Substitutions in a minibinder against a Dyadobacter four-helix bundle protein

Target sequence: MRLEDLQIYQMAMKLGEDVWQIISEWSYWDKEAFGKQLIRAADSIAANLAEGFGRYHLKDSLNFCYYSRGSLKETISWLTKACNRNLLSKEKFEELTQLCNTLSIKLNNYIKTLRVPNFTVNK

Starting binder sequence: QLPFSEEHYELLKEKRKMIQEMIREVVEAAIGEDVEEDEEDDDDDDEEEEDDEFDEMIQSFPPESRKIVYALEHISKKVSILIYAYLDNQ

Predicted complex (target, then binder):
Amino acid sequence: MRLEDLQIYQMAMKLGEDVWQIISEWSYWDKEAFGKQLIRAADSIAANLAEGFGRYHLKDSLNFCYYSRGSLKETISWLTKACNRNLLSKEKFEELTQLCNTLSIKLNNYIKTLRVPNFTVNK
Amino acid sequence: QLPFSEEHYELLKEKRKMIQEMIREVVEAAIGEDVEEDEEDDDDDDEEEEDDEFDEMIQSFPPESRKIVYALEHISKKVSILIYAYLDNQ
Repeated sequence: MRLEDLQIYQMAMKLGEDVWQIISEWSYWDKEAFGKQLIRAADSIAANLAEGFGRYHLKDSLNFCYYSRGSLKETISWLTKACNRNLLSKEKFEELTQLCNTLSIKLNNYIKTLRVPNFTVNK
Repeated sequence: QLPFSEEHYELLKEKRKMIQEMIREVVEAAIGEDVEEDEEDDDDDDEEEEDDEFDEMIQSFPPESRKIVYALEHISKKVSILIYAYLDNQ
């Protein structure tokens, strides 16, 4: 199984591209004050998934999944601000946040499936 | 499109369980005591870091046992990714 065959990775990559296209139309000031942080958060979702996929140790892989989930939450926060500041239409905001919500569910399921049981000594 | 049949998916689930049982056996051998699985609650879905207690236990193992646990976890990860891909395409 290759990383690029995973739907969560494909969706994360698409989200980064969609954000890139949106901010490309913004003024210089909006890119500097806002767009740079938004695109960094959005692109980090896929980047952290890729880092975790390539790690040997399961614990490392899981921690990068948590970083990816954090970046997803940050992306939603920036998109909400963009919409509230009229940098993003309500229609486009709803489209992107629906993608983020679906990705969040799939990412949580990915994390659950990767985990192995912790073991404790019988008392 | 799915890379596997439902029959293949069921086999992968069985093999993943076997791998997890092998981890238990190595842990029990390394510490000389029986262990139990900690069943995670649904609330653990909100965790943002792994718990260090099990990792600290593994660090106390003989190096060979520690390496075996890590190898089994790595294989479990590989199988888990396939299981996830099947479920996500349903």

The target is a four-helix bundle protein from Dyadobacter, or possibly one domain of it, and the binder has 90 residues. The structures and outcomes described here are computed predictions, plausible but not verified by measurement.

Binder helix 3 lies across a surface formed by the target's N-terminus, residues G52 to S61 and residues K106 to L114. The target's tail, R115 to N122, runs past binder helix 1 and pairs with a short binder strand. An acidic binder loop and helix 2 face the basic target residues K59, R69, K112 and R115.

Each design is made from the baseline, the best design so far, which is initially the starting sequence. Residues belong to the binder unless identified as the target's.

(1) I31T changes a helix 1 residue that grazes target V121. In the acidic loop, E40L replaces a residue with no stable contact, and D44Y one whose backbone hydrogen-bonds to target R115. Following these substitutions, predicted binding is essentially unaltered, and the baseline stands. L40 rests on target R115, V116 and P117, and Y44 on target N108, but E47 loses its salt bridge to target R115. The gains and losses may cancel.

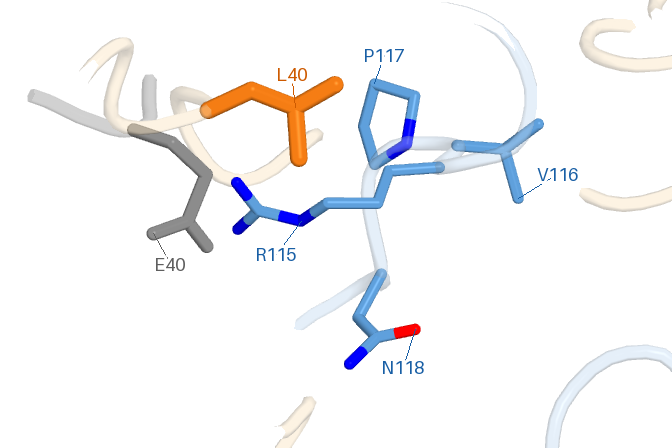
E40L beside target R115 to N118, with the old side chain gray, the new one orange and target residues blue. The close-ups each come from a single predicted structure, whose polar contacts are dashed; a bond that most other predictions lack is treated as absent in the text.

(2) E73W and S80A both alter helix 3, where E73 lies against target L58, and S80 contacts target T113 and L114 and hydrogen-bonds to the backbone of the former. The variant's modelled grip is about as tight as before, so neither is kept. W73 additionally reaches target V116, while A80 retains the packing without the hydrogen bond.

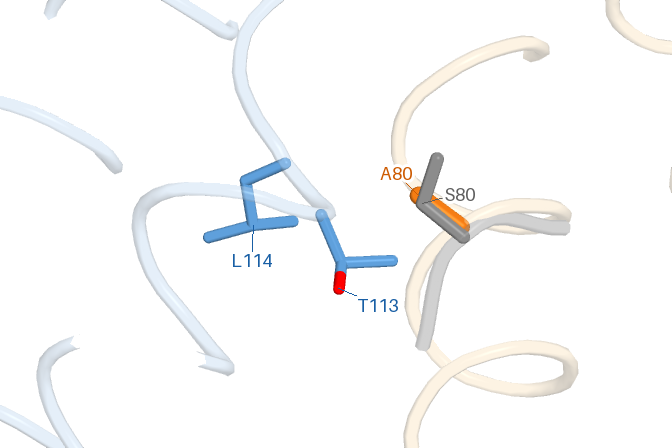
S80A with target T113 and L114.

(3) E33F, at a loop residue touching target V121, is combined with D44Y and Y84E. Y84, in helix 3, sits among target I8, N109, Y110 and T113 and hydrogen-bonds to the backbone of target K106. Per the model, binding moves downward from the baseline. F33 still meets target V121, Y44 finds no lasting partner, and E84 touches only target L6 and Y110. Exchanging a ring for a charge in a largely nonpolar pocket is the likeliest cause, although it is not isolated.

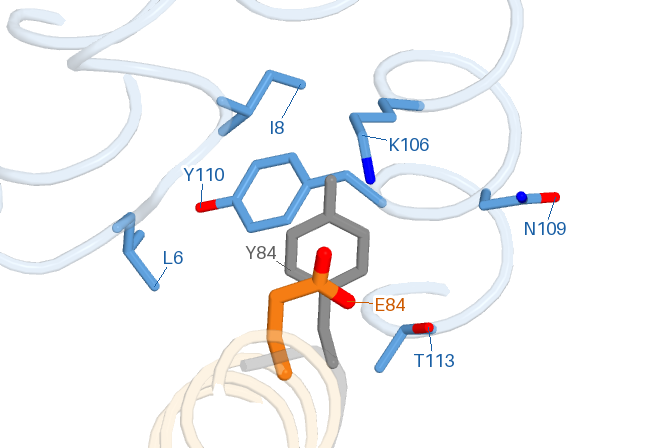
Y84E among target L6, I8, K106, N109, Y110 and T113.

(4) F54L shrinks a helix 2 residue that leans on target F119, and S80A again removes the serine hydroxyl. The computed verdict is that the pair is inconsequential, and it is dropped. L54 keeps that contact and adds a backbone hydrogen bond to target N118, suggesting that an aliphatic side chain suffices here.

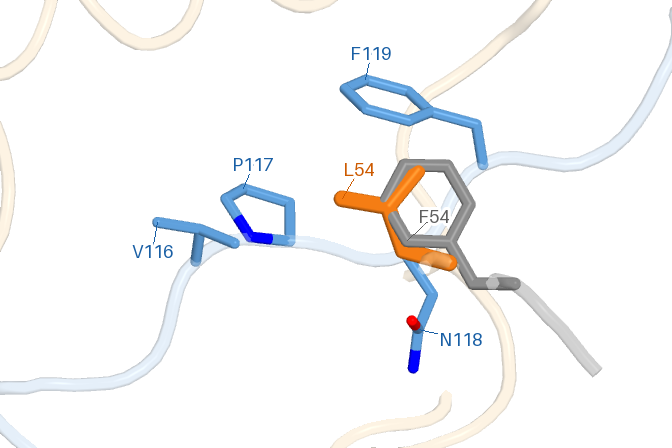
F54L next to target V116 to F119.

(5) D44S replaces the loop residue bonded to target R115, and E49R reverses a helix 2 charge at the fringe of target N63 and Y66. When they are introduced, the predicted complex is hardly different in strength. S44 makes only glancing contacts. R49 hydrogen-bonds to the backbone of target V116 but lies near target R115, where repulsion may offset the gain.

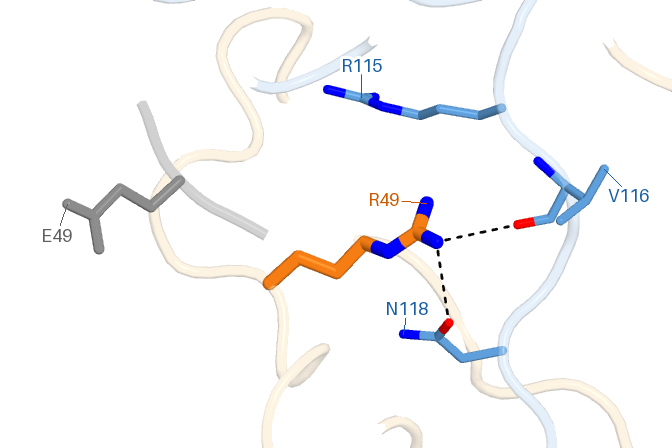
E49R with target R115, V116 and N118, the old binder superimposed on the new pose.

(6) E53Q neutralizes a helix 2 residue with no persistent contact, and A85F enlarges a helix 3 residue that scarcely reaches target M1 and L6. Following these substitutions, predicted binding is enhanced, and both enter the baseline. F85 covers target M1, D5 and L6, whereas Q53 remains unengaged. Burial of the target's N-terminus is the probable reason, but the acidic segment also rearranges, giving E47 a salt bridge to target R69, so E53Q may contribute.

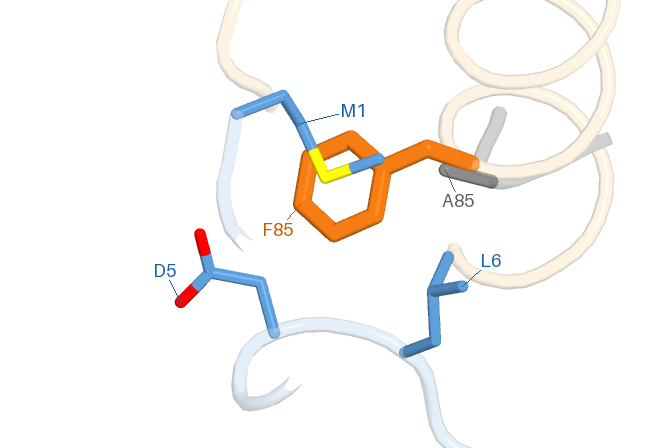
A85F with target M1, D5 and L6.

(7) R24Q in helix 1 and D55E in helix 2 alter residues resting on target F119 and K59, respectively, and S80A accompanies them. The variant's expected grip is no tighter or looser than the baseline's. All three positions keep their packing partners. With S80A tolerated in different combinations, the serine's hydrogen bond appears dispensable.

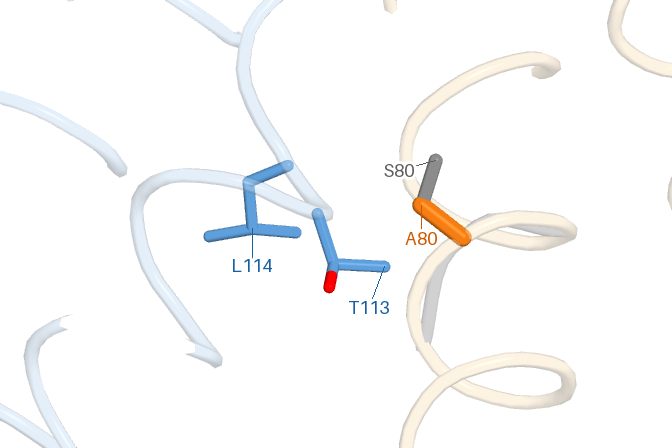
S80A beside target T113 and L114.

(8) R24Q recurs with E36D and F85Y. E36 pairs its strand backbone with target T120 and touches target N122, while F85 covers the target's N-terminus. Per the model, binding moves neither up nor down. D36 preserves the pairing and hydrogen-bonds to target N122, and Q24 and Y85 keep their predecessors' neighbors. Backbone pairing and the ring probably matter more than these side-chain details.

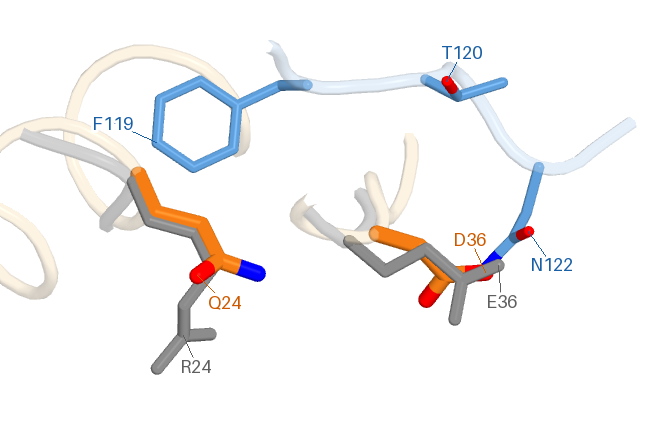
E36D and R24Q with target F119, T120 and N122.

(9) E37M changes a strand residue lying on target P117 and F119. In helix 3, E73F alters the contact with target L58, and H74I replaces a histidine that touches target Y56 and hydrogen-bonds to its backbone. The predicted verdict is strongly detrimental. M37 leaves target P117, I74 cannot form the hydrogen bond, and Y70 parts from target H57. F73 makes the same contacts as the tolerated W73, so suspicion falls mainly on H74I or E37M.

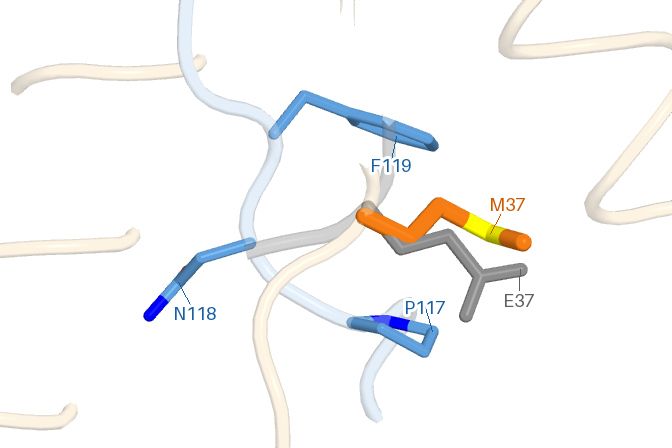
E37M with target P117, N118 and F119.

(10) A71L enlarges a helix 3 residue in marginal contact with target Y56, and F85Y again adds a hydroxyl to the ring at position 85. When both are introduced, the modelled complex is about as stable as the baseline, which is retained. L71 remains peripheral and Y85 still covers target M1, D5 and L6, so presumably little new surface is buried.

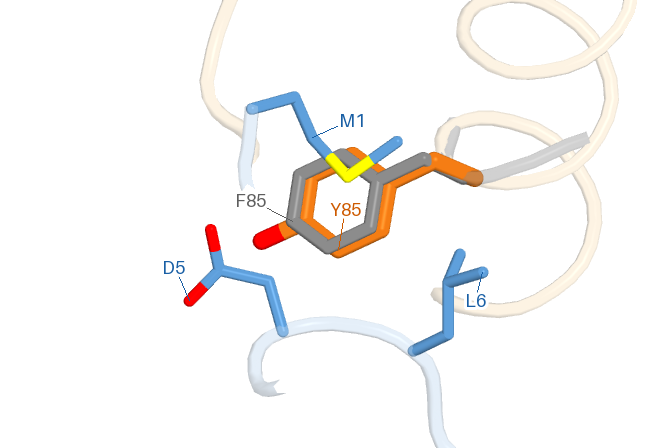
F85Y with target M1, D5 and L6.

(11) R24E reverses the charge beside target F119. D38E lengthens a loop residue that pairs with the backbone of target N118 and hydrogen-bonds to target T120. Following these substitutions, computed binding is practically unchanged. Packing and backbone pairing persist while the bond to target T120 disappears, suggesting that neither this bond nor the charge at position 24 is critical.

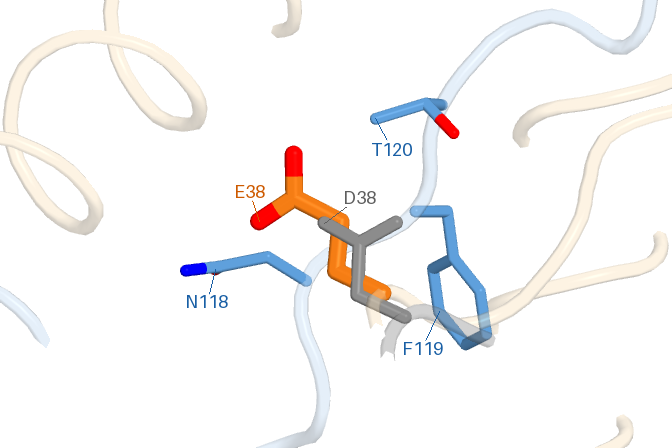
D38E with target N118, F119 and T120.

(12) D51M replaces a helix 2 aspartate that now contacts target K59, hydrogen-bonds to target Y66 and forms a salt bridge with target R115. S80Y adds bulk against target T113 and L114, and F85V removes the ring from the target's N-terminus. The variant's predicted grip is far looser than before. M51 touches only target L62, and V85 only target M1. Y80 keeps its neighbors but may crowd them, since R16 loses its bond to the backbone of target T113. Any of the three could contribute.

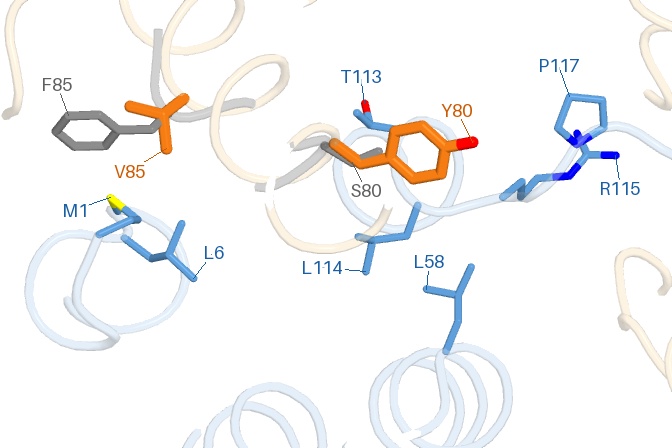
S80Y and F85V with target residues including M1, L6, T113 and L114.

(13) E37T alters the strand contact with target P117 and F119, and E50L removes a helix 2 carboxylate now bonded to target R115 and N118. Y70P replaces the helix 3 ring lying against target H57. Per the model, binding moves sharply downward. T37 keeps its partners, but L50 loses both polar bonds and P70 only brushes target Y56 and H57. The missing salt bridge and proline's tendency to distort helices are both plausible causes.

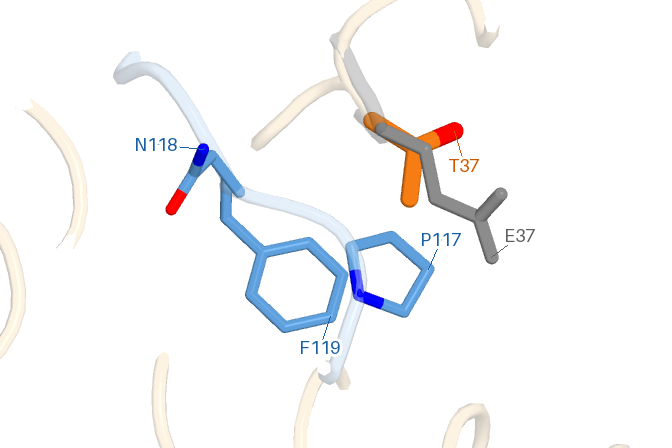
E37T with target P117, N118 and F119.

(14) E36A and Y70S shorten the side chains touching target N122 and H57, and K77D reverses a charge in helix 3. K77 hydrogen-bonds to target S61 and the backbone of target G52, F53 and R55, and lies along target L58. The computed verdict is severely detrimental. The binder cannot be placed reliably, so no new contacts can be read. A short, negative aspartate probably cannot replace a lysine that donates hydrogen bonds to backbone carbonyls, though the other substitutions may share the blame.

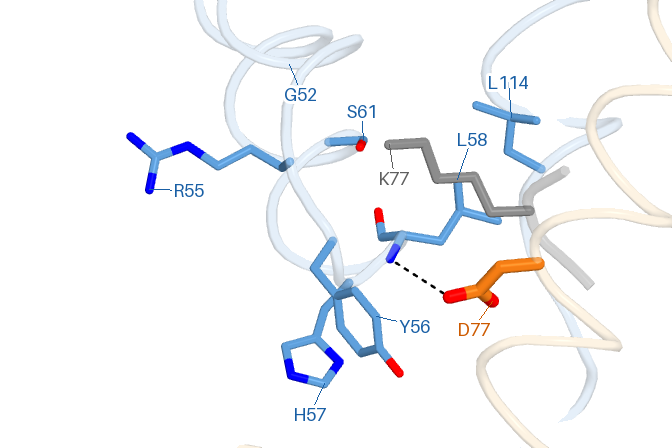
K77D with target G52, R55 to L58, S61 and L114.

(15) V35Y enlarges a strand residue resting on target F119, T120 and V121, and K77Y puts a ring in the lysine's polar site. When they are introduced, the predicted complex is weaker. Y35 keeps the same partners. Y77 still hydrogen-bonds to target G52, F53 and S61, but not to target R55. A neutral hydroxyl may only partly replace the charged amine, although an effect of V35Y is not excluded.

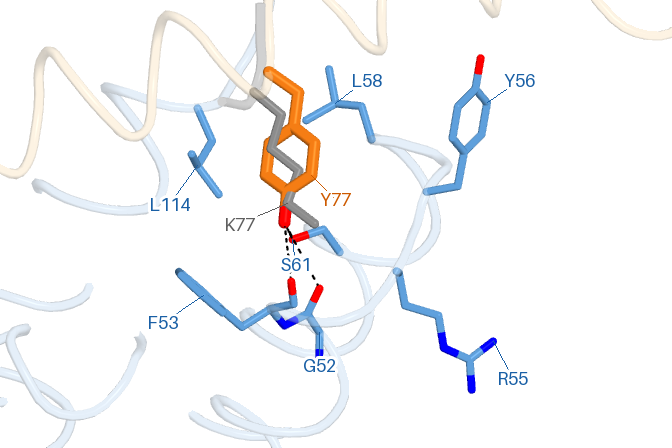
K77Y with target residues including G52, F53, R55 and S61.

(16) D51A removes the carboxylate bonded to target Y66 and R115, K77P replaces the same lysine, and Y84F deletes the hydroxyl bonded to the backbone of target K106. Following these substitutions, predicted binding is greatly reduced. The binder's placement is too uncertain to assign contacts. Proline would both abolish the lysine's hydrogen bonds and strain helix 3, making it the leading suspect.

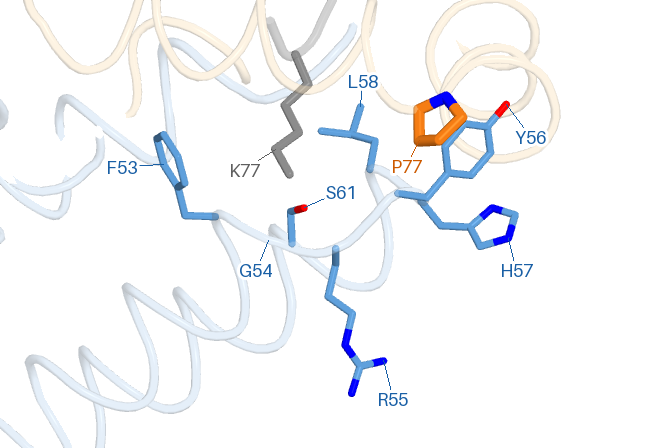
K77P with target F53 to L58 and S61, the variant superimposed on the earlier design's pose.

(17) L2F changes an N-terminal residue with no regular partner, and S76H a helix 3 residue that only skims target V116. Y84F again alters the ring among target L6, N109, Y110 and T113. The variant's modelled grip is tighter than before, and all three join the baseline. H76 presses against target V116 and hydrogen-bonds to the backbone of target L114. F84 gives up its hydrogen bond but adds target I8, while F2 stays unengaged. The contacts point to H76, F84 or both.

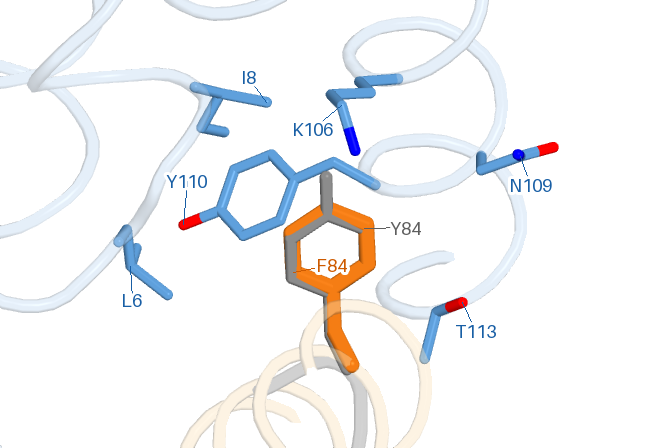
Y84F among target L6, I8, K106, N109, Y110 and T113.

(18) F54L and D55E alter the helix 2 residues touching target F119 and K59. Per the model, binding stays level with the baseline, and neither is adopted. Both contacts survive, and I23 and V27 also meet target F119. As in designs 4 and 7, keeping the chemical character of these positions seems sufficient.

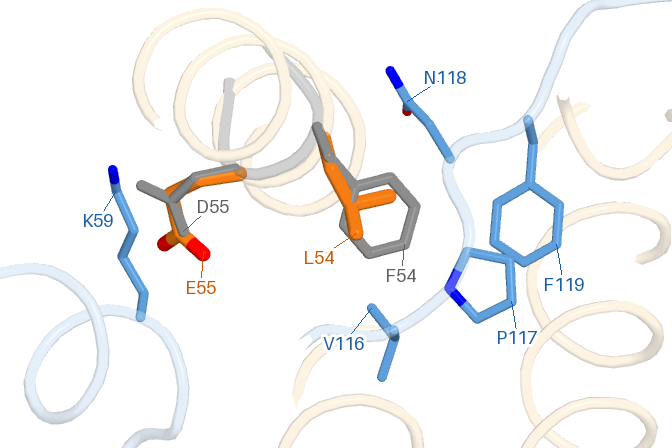
F54L and D55E with target K59 and V116 to F119.

(19) R16P replaces the helix 1 arginine that hydrogen-bonds to the backbone of target T113 and R115. F84A removes the ring set among target L6, I8, N109, Y110 and T113. The predicted verdict is highly detrimental, and no dependable arrangement of the complex emerges. Lost hydrogen bonds, a disrupted helix and an emptied pocket are all reasonable explanations, and they cannot be separated.

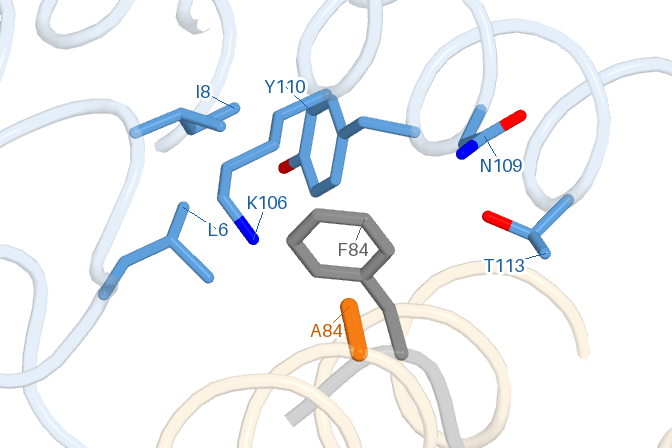
F84A among target L6, I8, K106, N109, Y110 and T113.

The best design overall is design 17, which carries L2F, E53Q, S76H, Y84F and A85F. It is predicted to bind better than the starting binder, and its interface is modelled with confidence.

Final binder sequence: QFPFSEEHYELLKEKRKMIQEMIREVVEAAIGEDVEEDEEDDDDDDEEEEDDQFDEMIQSFPPESRKIVYALEHIHKKVSILIFFYLDNQ

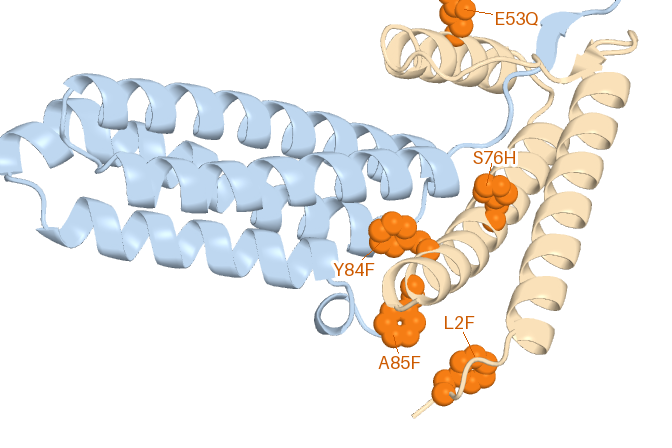
The final complex, with the target pale blue, the binder pale orange and side chains that differ from the start as orange spheres.

The predictions favor an unbroken helix 3 as the core of the interface, although individual roles are inferred from grouped substitutions. Near the target's N-terminus they favor aromatic rings: phenylalanine at position 84, and phenylalanine or tyrosine at 85. Where the target exposes its backbone they favor hydrogen-bond donors, notably K77, along with H74, H76 and R16 of helix 1. They also favor retaining Y70 against target H57, acidic E50 and D51 near target R115, and backbone pairing between positions 34 to 38 and the target's tail. A small residue suits position 80, while positions 24, 54 and 55 accept the replacements tried without benefit.

The changes to avoid are those found in designs with weaker predicted binding: proline in the contacting helices, small or charged residues at 84, a shortened side chain at 85, bulk at 80, nonpolar residues at 50, 51 or 74, and loss of the lysine at 77.